Design review of an antibody Fv against a gammaproteobacterial PepSY domain-containing protein

Target, the PepSY domain-containing protein: MVNKSILLSFLIFTGSFLWAAENKAACENISKAQAVSIAQSAIKGKALSASRSKRGDTVVYRVKVLLENGRVRTILVDGCKGQVIKVD

Starting Fv: VH: EVQLQQSGPELVKPGASVKISCKASGYTFTYSTMNWVKQSHGKSLEWIGDISSFTGSTSYNQKFKARATLTVDKSSSTAYMELRSLTSEDSAVYYCVKAVFIASIGVNEYVWGTGTTVTVSS VL: DIVMTQSPASLAVSLGQRATISCRASKSVYDGDDNWLHWYQQKPGQPPKLLIYLASNLFSGVPVRFSGSGSGTDFTLNIHPVEEEDVATYYCQHSDDYPLTFGSGTKLEIK

The site centred on the target's Cys80 to Val84 loop and the strand that follows it. Target residues carry no prefix here, while H: and L: mark the binder's heavy and light chains, each numbered sequentially. In the starting model, CDR-H2 surrounded Lys81, H:Thr33 hydrogen-bonded to Gln83, and CDR-H3 lay against Ala42, Val84 and Val87. Aspartates in CDR-L1 paired with Arg55, Arg62 and Lys86.

All structures and binding effects described here were computed, and none was measured. Each variant was compared with the parent sequence, meaning the best design at that point.

H:Ser52Thr modified CDR-H2, and predicted affinity fell sharply. The serine had rested against Lys81 and hydrogen-bonded to its backbone, whereas the variant could not be placed reliably on the target. Threonine keeps the hydroxyl, so the likely difficulty was finding room for its extra methyl group.

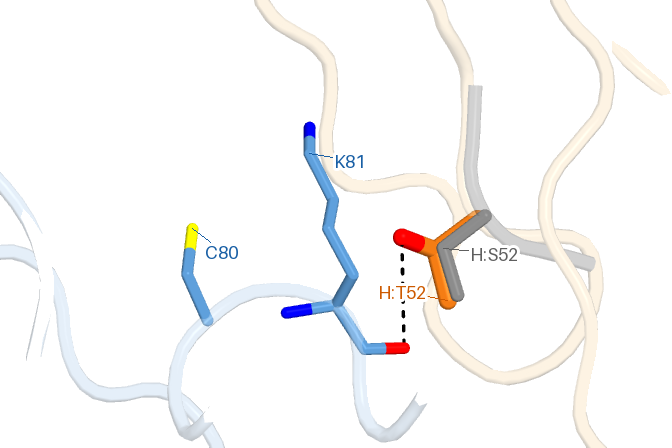
H:Ser52Thr beside Cys80 and Lys81, with the old side chain gray, the new one orange and target residues blue. Only one of the repeated predictions is pictured each time, with dashes for its possible hydrogen bonds; the text counts only contacts that most of the models share.

Relative to the parent sequence, H:Ser32His with H:Ser52Tyr made the predicted interaction far weaker. H:Ser32 had only grazed Gln83, and no dependable binding arrangement emerged for the variant. A ring replacing the small serine beside Lys81 may have crowded the loop, although the two replacements were not separated.

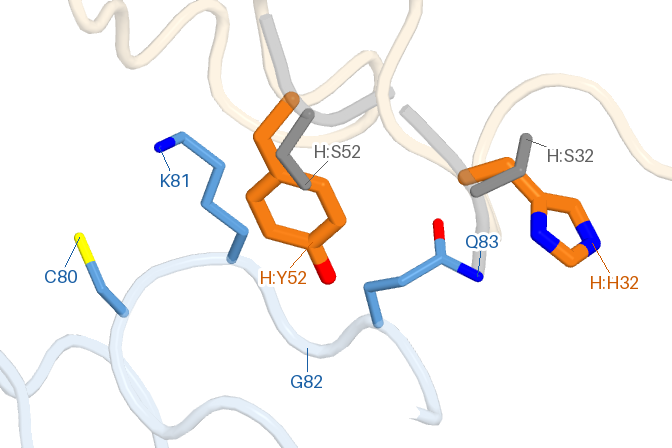
H:Ser32His and H:Ser52Tyr laid onto the parent's pose, near Cys80, Lys81, Gly82 and Gln83.

For H:Asp50Thr, the computed change in binding was a large decrease. The aspartate had formed a salt bridge with Lys81, which neutral threonine cannot supply. That loss was a plausible cause, but the variant's position was too uncertain for its contacts to be read.

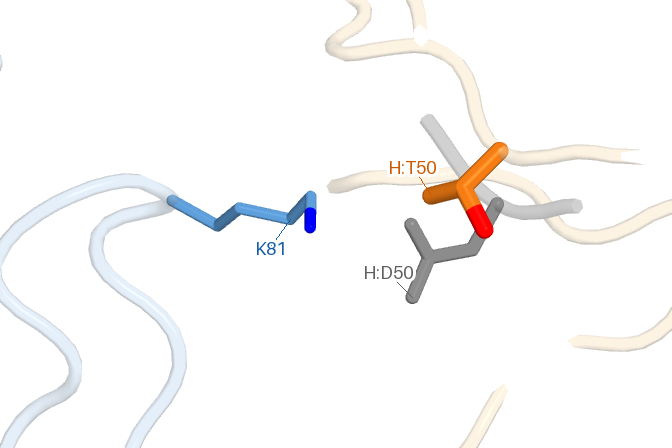
H:Asp50Thr laid onto the parent's pose, beside Lys81.

With H:Thr58Val in place, the binder was predicted to bind about as well as before. Both side chains only brushed Lys81, suggesting that the hydroxyl contributed little. A backbone hydrogen bond from L:Asp96 to Arg55 appeared elsewhere without evident benefit, and the replacement was not kept.

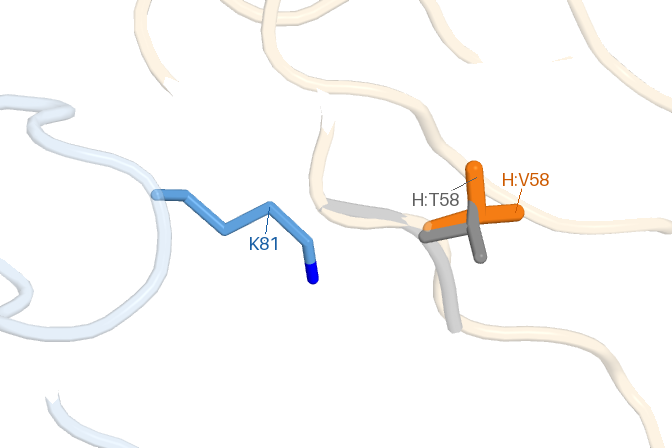
H:Thr58Val near Lys81.

H:Phe29Asn with H:Phe54Ile left the modelled hold on the target much as it was. Neither residue at H:29 made a steady contact. H:Phe54 had packed against Ile30 and Ile38, while the isoleucine met Gly82 instead, so this position seemed to tolerate a different hydrophobic shape. The starting design remained the parent sequence.

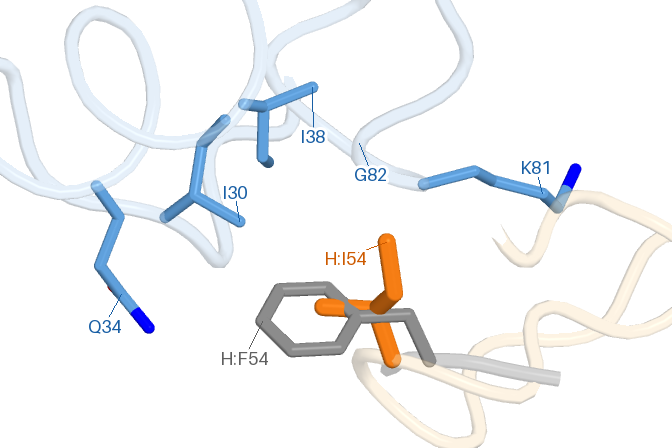
H:Phe54Ile with Ile30, Gln34, Ile38, Lys81 and Gly82.

H:Thr55Asp added a charge to CDR-H2, and predicted affinity dropped steeply. The threonine had touched Asn29 and Lys81 and hydrogen-bonded to the Cys80 backbone; the variant gave no trustworthy complex. A carboxylate cannot donate a hydrogen bond as a hydroxyl does, which may have made it a poor substitute even near a lysine.

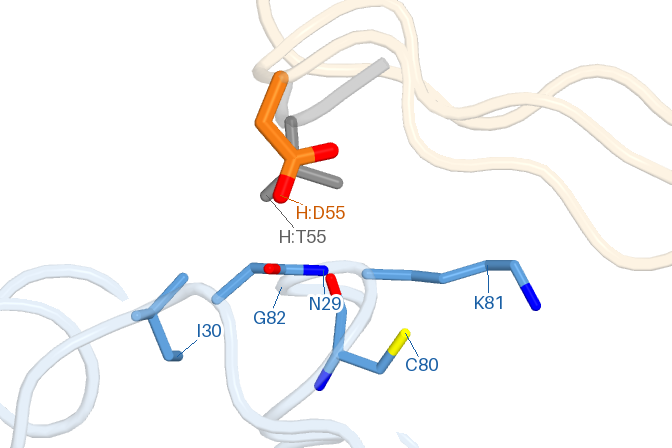
H:Thr55Asp laid onto the parent's pose, with Asn29, Ile30, Cys80, Lys81 and Gly82.

Compared with the parent sequence, H:Ile102Val with L:Gly32Phe made the predicted interaction stronger. Position H:102 had no steady contact before or after. The glycine had none either, but L:Phe32 packed against Arg55, Val60 and Leu76, and its backbone hydrogen-bonded to Lys86. Elsewhere, L:Asp96 gained a salt bridge and a backbone hydrogen bond to Arg55, and H:Phe29 reached Ala42. Covering nonpolar strand surface with a ring was the likeliest explanation, though no variant isolated it. Both replacements were carried forward.

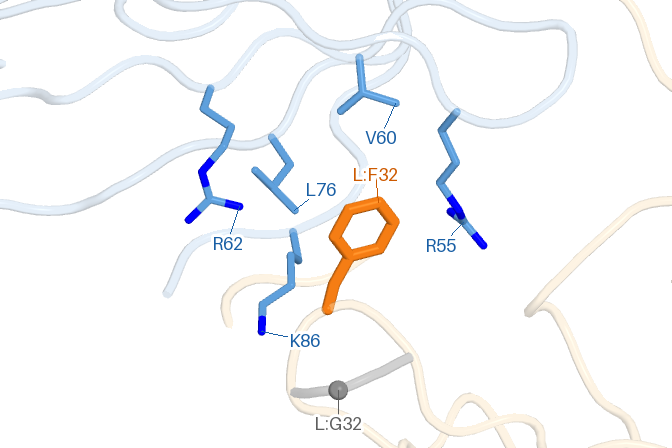
L:Gly32Phe with Arg55, Val60, Arg62, Leu76 and Lys86, the old binder laid onto the new pose.

The computed effect of H:Thr33Glu was a large decrease in binding. Glutamate preserved the packing against Lys81 and Gln83 and the backbone hydrogen bond to Gln83, but lost the side-chain bond. It also brought negative charge close to Asp78, and H:Phe29 left Ser41 and Ala42. Repulsion and the missing hydrogen bond probably outweighed any attraction to Lys81.

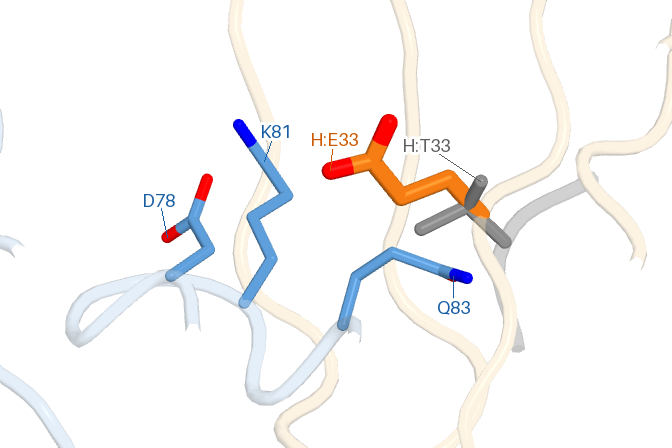
H:Thr33Glu with Asp78, Lys81 and Gln83.

With L:Asp34Trp in place, the binder was expected to bind less well. Tryptophan lay against Lys86 where aspartate had formed a salt bridge, and H:Phe29 again lost Ser41 and Ala42. Packing against this lysine apparently did not make up for pairing with its charge.

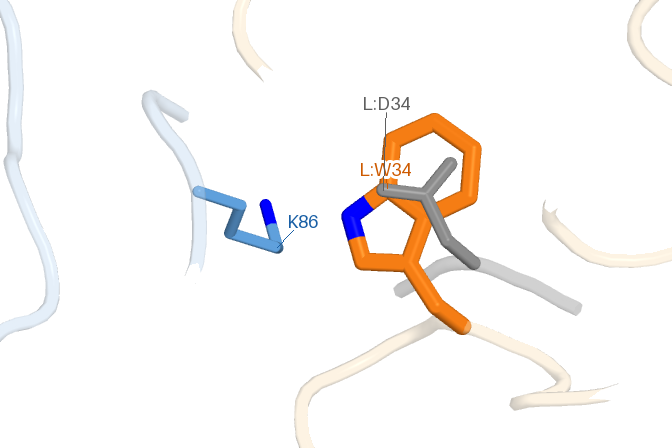
L:Asp34Trp beside Lys86.

H:Phe29Met left the predicted hold essentially unchanged and was not adopted. The phenylalanine had touched Ser41, Ala42 and Val84, whereas methionine found no steady partner, and the L:Asp96 salt bridge to Arg55 also disappeared. These contacts seemed dispensable, so the loss of H:Phe29 packing probably did not explain the previous two results.

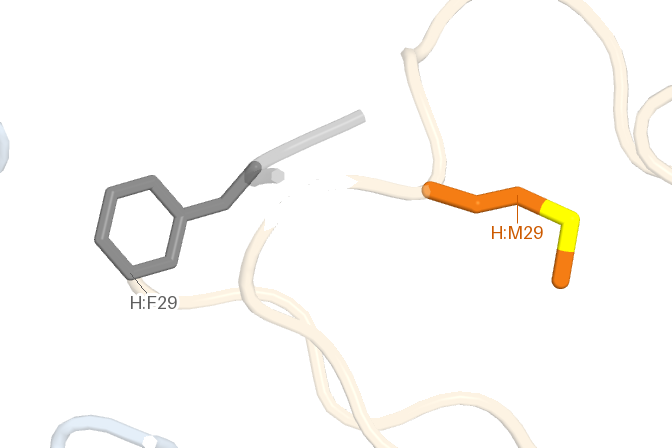
H:Phe29Met, the old binder laid onto the new pose, with no target residue close enough to draw.

H:Ser52Asp introduced an acid into CDR-H2, and modelled affinity fell a long way. Where serine had bonded to the Lys81 backbone, the variant had no reliable placement. Taken with the threonine and tyrosine variants, this suggested a tight space suited to a small hydrogen-bond donor.

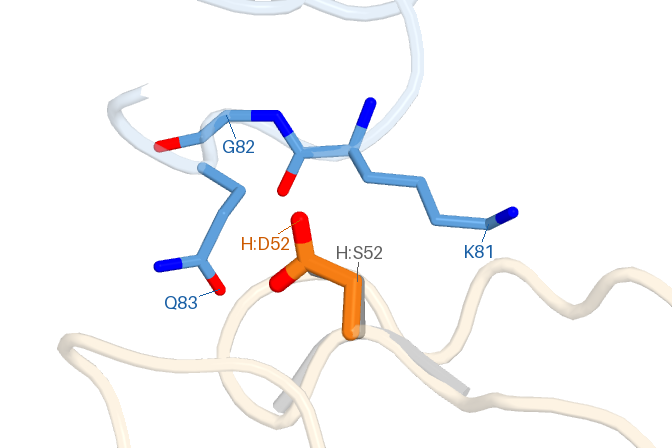
H:Ser52Asp laid onto the parent's pose, with Lys81, Gly82 and Gln83.

Relative to the parent sequence, L:Asp97Leu strengthened the predicted interaction and was carried forward. The aspartate had made no lasting contact, while leucine packed against Arg55. That arginine already had acidic partners, so a nonpolar neighbour for its long side chain may have been more useful than another charge.

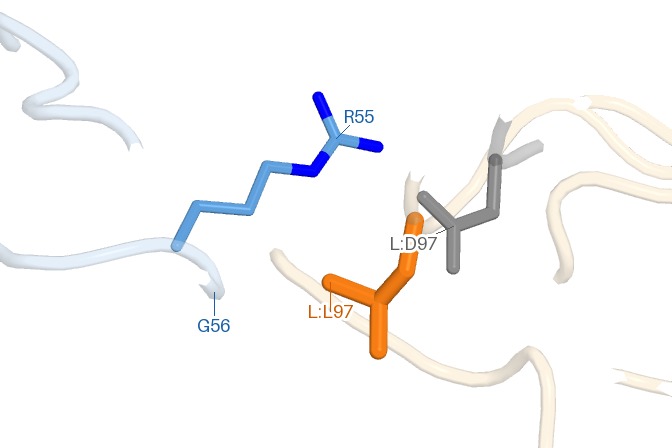
L:Asp97Leu with Arg55 and Gly56.

For H:Val107Tyr, the computed change in binding was an increase, and the replacement joined the parent sequence. Valine and tyrosine alike made only glancing contact with Ile85 and Lys86 from CDR-H3. The contacts did not explain the gain.

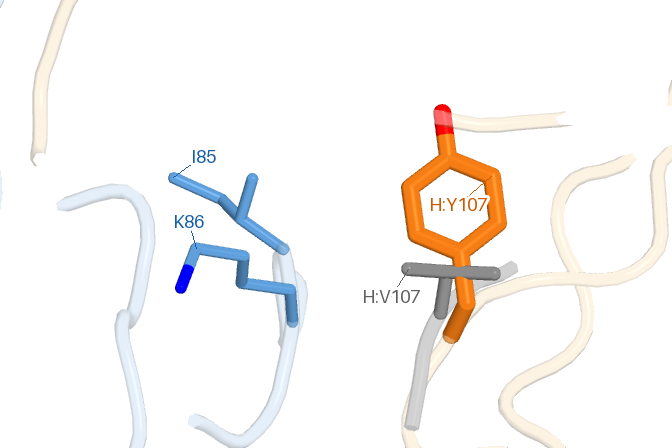
H:Val107Tyr near Ile85 and Lys86.

Carrying H:Ser57Tyr and H:Thr58Ile, the binder was predicted to bind worse. Tyrosine stayed against Cys80 and Lys81 and reached Ala26 and Cys27, but gave up the serine's hydrogen bond to Asn29. The faint contact between H:58 and Lys81 vanished, H:Phe54 lost Ile30, and H:Thr55 lost Asn29. The added surface apparently did not repay these losses, though this variant alone could not assign the cost to either replacement.

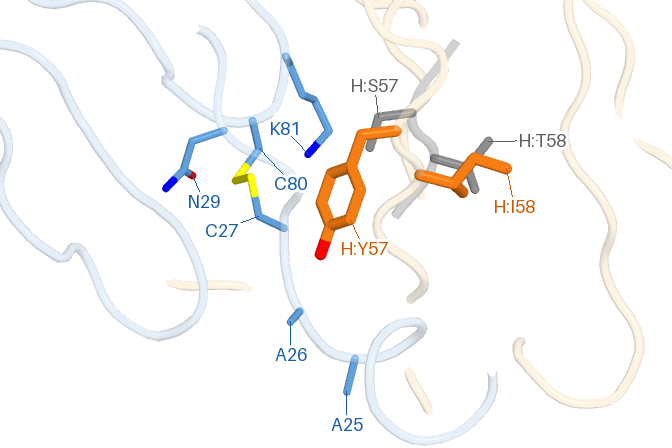
H:Ser57Tyr and H:Thr58Ile with Ala25, Ala26, Cys27, Asn29, Cys80 and Lys81.

H:Ser57Gly with L:Trp36Arg left the modelled hold far looser. Glycine lost the Asn29 bond and scarcely reached Lys81. The framework tryptophan had packed against Arg55, Leu76, Ile85 and Lys86, whereas arginine offered only a hydrogen bond to the Ile85 backbone. The binder shifted, bringing H:Phe54 onto Gln34 and L:Phe32 onto Ile85 but breaking hydrogen bonds from H:Thr33 to Gln83 and from H:Thr55 to Cys80. A positive charge probably suited this basic, partly hydrophobic patch poorly, although either replacement could have contributed.

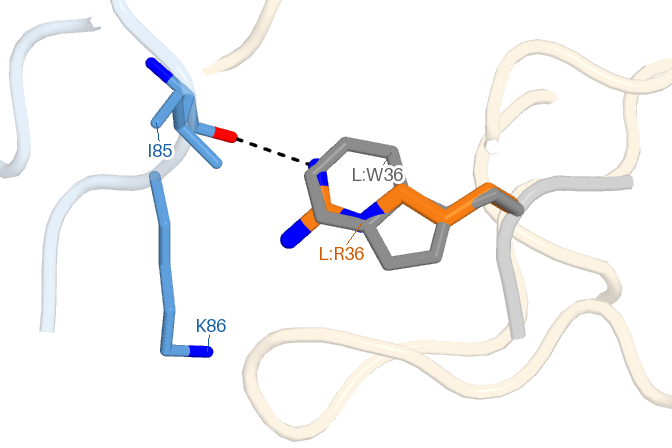
L:Trp36Arg with Ile85 and Lys86, the old binder laid onto the new pose.

H:Asp50Gln and L:Asp34Tyr modified both chains, and predicted affinity fell sharply. The new side chains still touched Lys81 and Lys86 respectively, but both salt bridges were gone. The binder also moved, separating H:Ser57 from Cys80, L:Trp36 from Lys86 and L:Leu97 from Arg55. The result agreed with the earlier removal of each acid, without showing their individual shares.

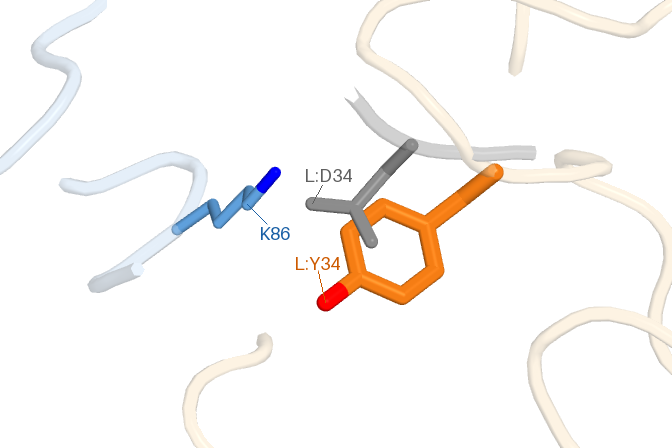
L:Asp34Tyr beside Lys86.

Against the parent sequence, H:Ser57Tyr alone made the predicted interaction weaker. The ring added contacts with Ala25, Ala26 and Cys27 and retained Cys80 and Lys81, but again lacked the Asn29 hydrogen bond. Tyrosine therefore carried a cost even without H:Thr58Ile, suggesting that the small polar contact was worth more than broader packing.

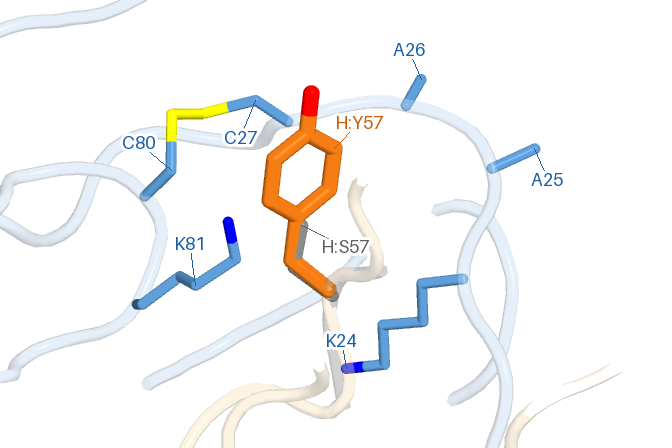
H:Ser57Tyr with Lys24, Ala25, Ala26, Cys27, Cys80 and Lys81, the old binder laid onto the new pose.

The computed result of H:Asp50Trp was a large decrease in binding. Tryptophan lay against Cys80 and Lys81 with no salt bridge. The hydrogen bonds from H:Thr55 to Cys80 and from H:Ser59 to Lys81 were lost, as was H:Ser57 packing against Cys80. Bulk probably disturbed these neighbours, but the feature shared by every replacement at H:50 was the missing negative charge.

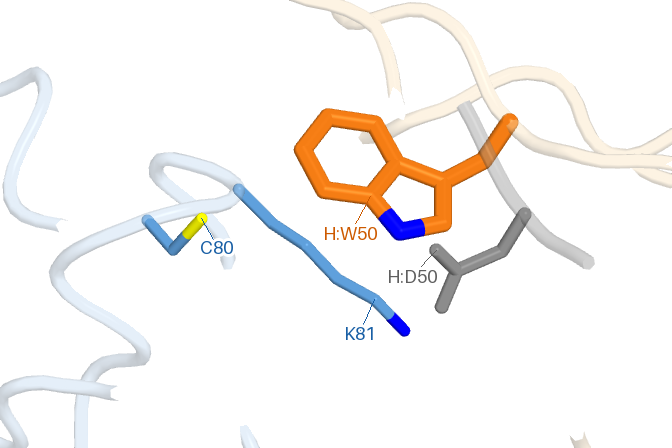
H:Asp50Trp with Cys80 and Lys81.

The best design overall combined H:Ile102Val, H:Val107Tyr, L:Gly32Phe and L:Asp97Leu. It was predicted to bind far better than the starting Fv, and its interface was modelled with confidence.

Final Fv: VH: EVQLQQSGPELVKPGASVKISCKASGYTFTYSTMNWVKQSHGKSLEWIGDISSFTGSTSYNQKFKARATLTVDKSSSTAYMELRSLTSEDSAVYYCVKAVFVASIGYNEYVWGTGTTVTVSS VL: DIVMTQSPASLAVSLGQRATISCRASKSVYDFDDNWLHWYQQKPGQPPKLLIYLASNLFSGVPVRFSGSGSGTDFTLNIHPVEEEDVATYYCQHSDLYPLTFGSGTKLEIK

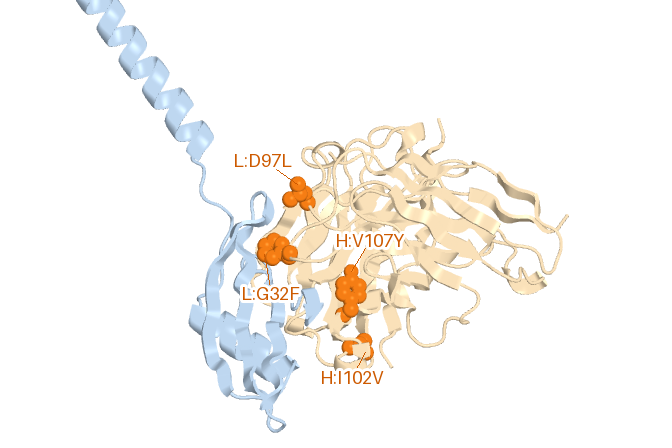
The final complex, with the target pale blue, the binder pale orange and side chains that differ from the start as orange spheres.

The predictions favored a closely fitted polar setting for the Lys81 loop: an acid at H:50, serines at H:52 and H:57, and threonines at H:33 and H:55. Variants that added bulk here or removed that acid all fared worse, as did those placing new acids at H:33, H:52 or H:55. Positions H:29, H:54 and H:58 appeared more tolerant. H:Phe101 packing and the H:Gly106 backbone bond to Val87 persisted but were never tested, and tyrosine was preferred to valine at H:107 for no visible reason.

Across the target's strands, the predictions favored keeping charge pairs while adding nonpolar contact from previously unengaged positions. That meant aspartate at L:34 for Lys86, alongside the untested acids at L:31 and L:33 for Arg55 and Arg62, and leucine at L:97 against Arg55. Aromatic rings at L:32 and L:36, over the patch formed by Val60, Leu76 and Ile85, were also favored, though only on the evidence of paired replacements. The changes to avoid on this side were trading the Lys86 salt bridge for a ring and, probably, placing positive charge at L:36.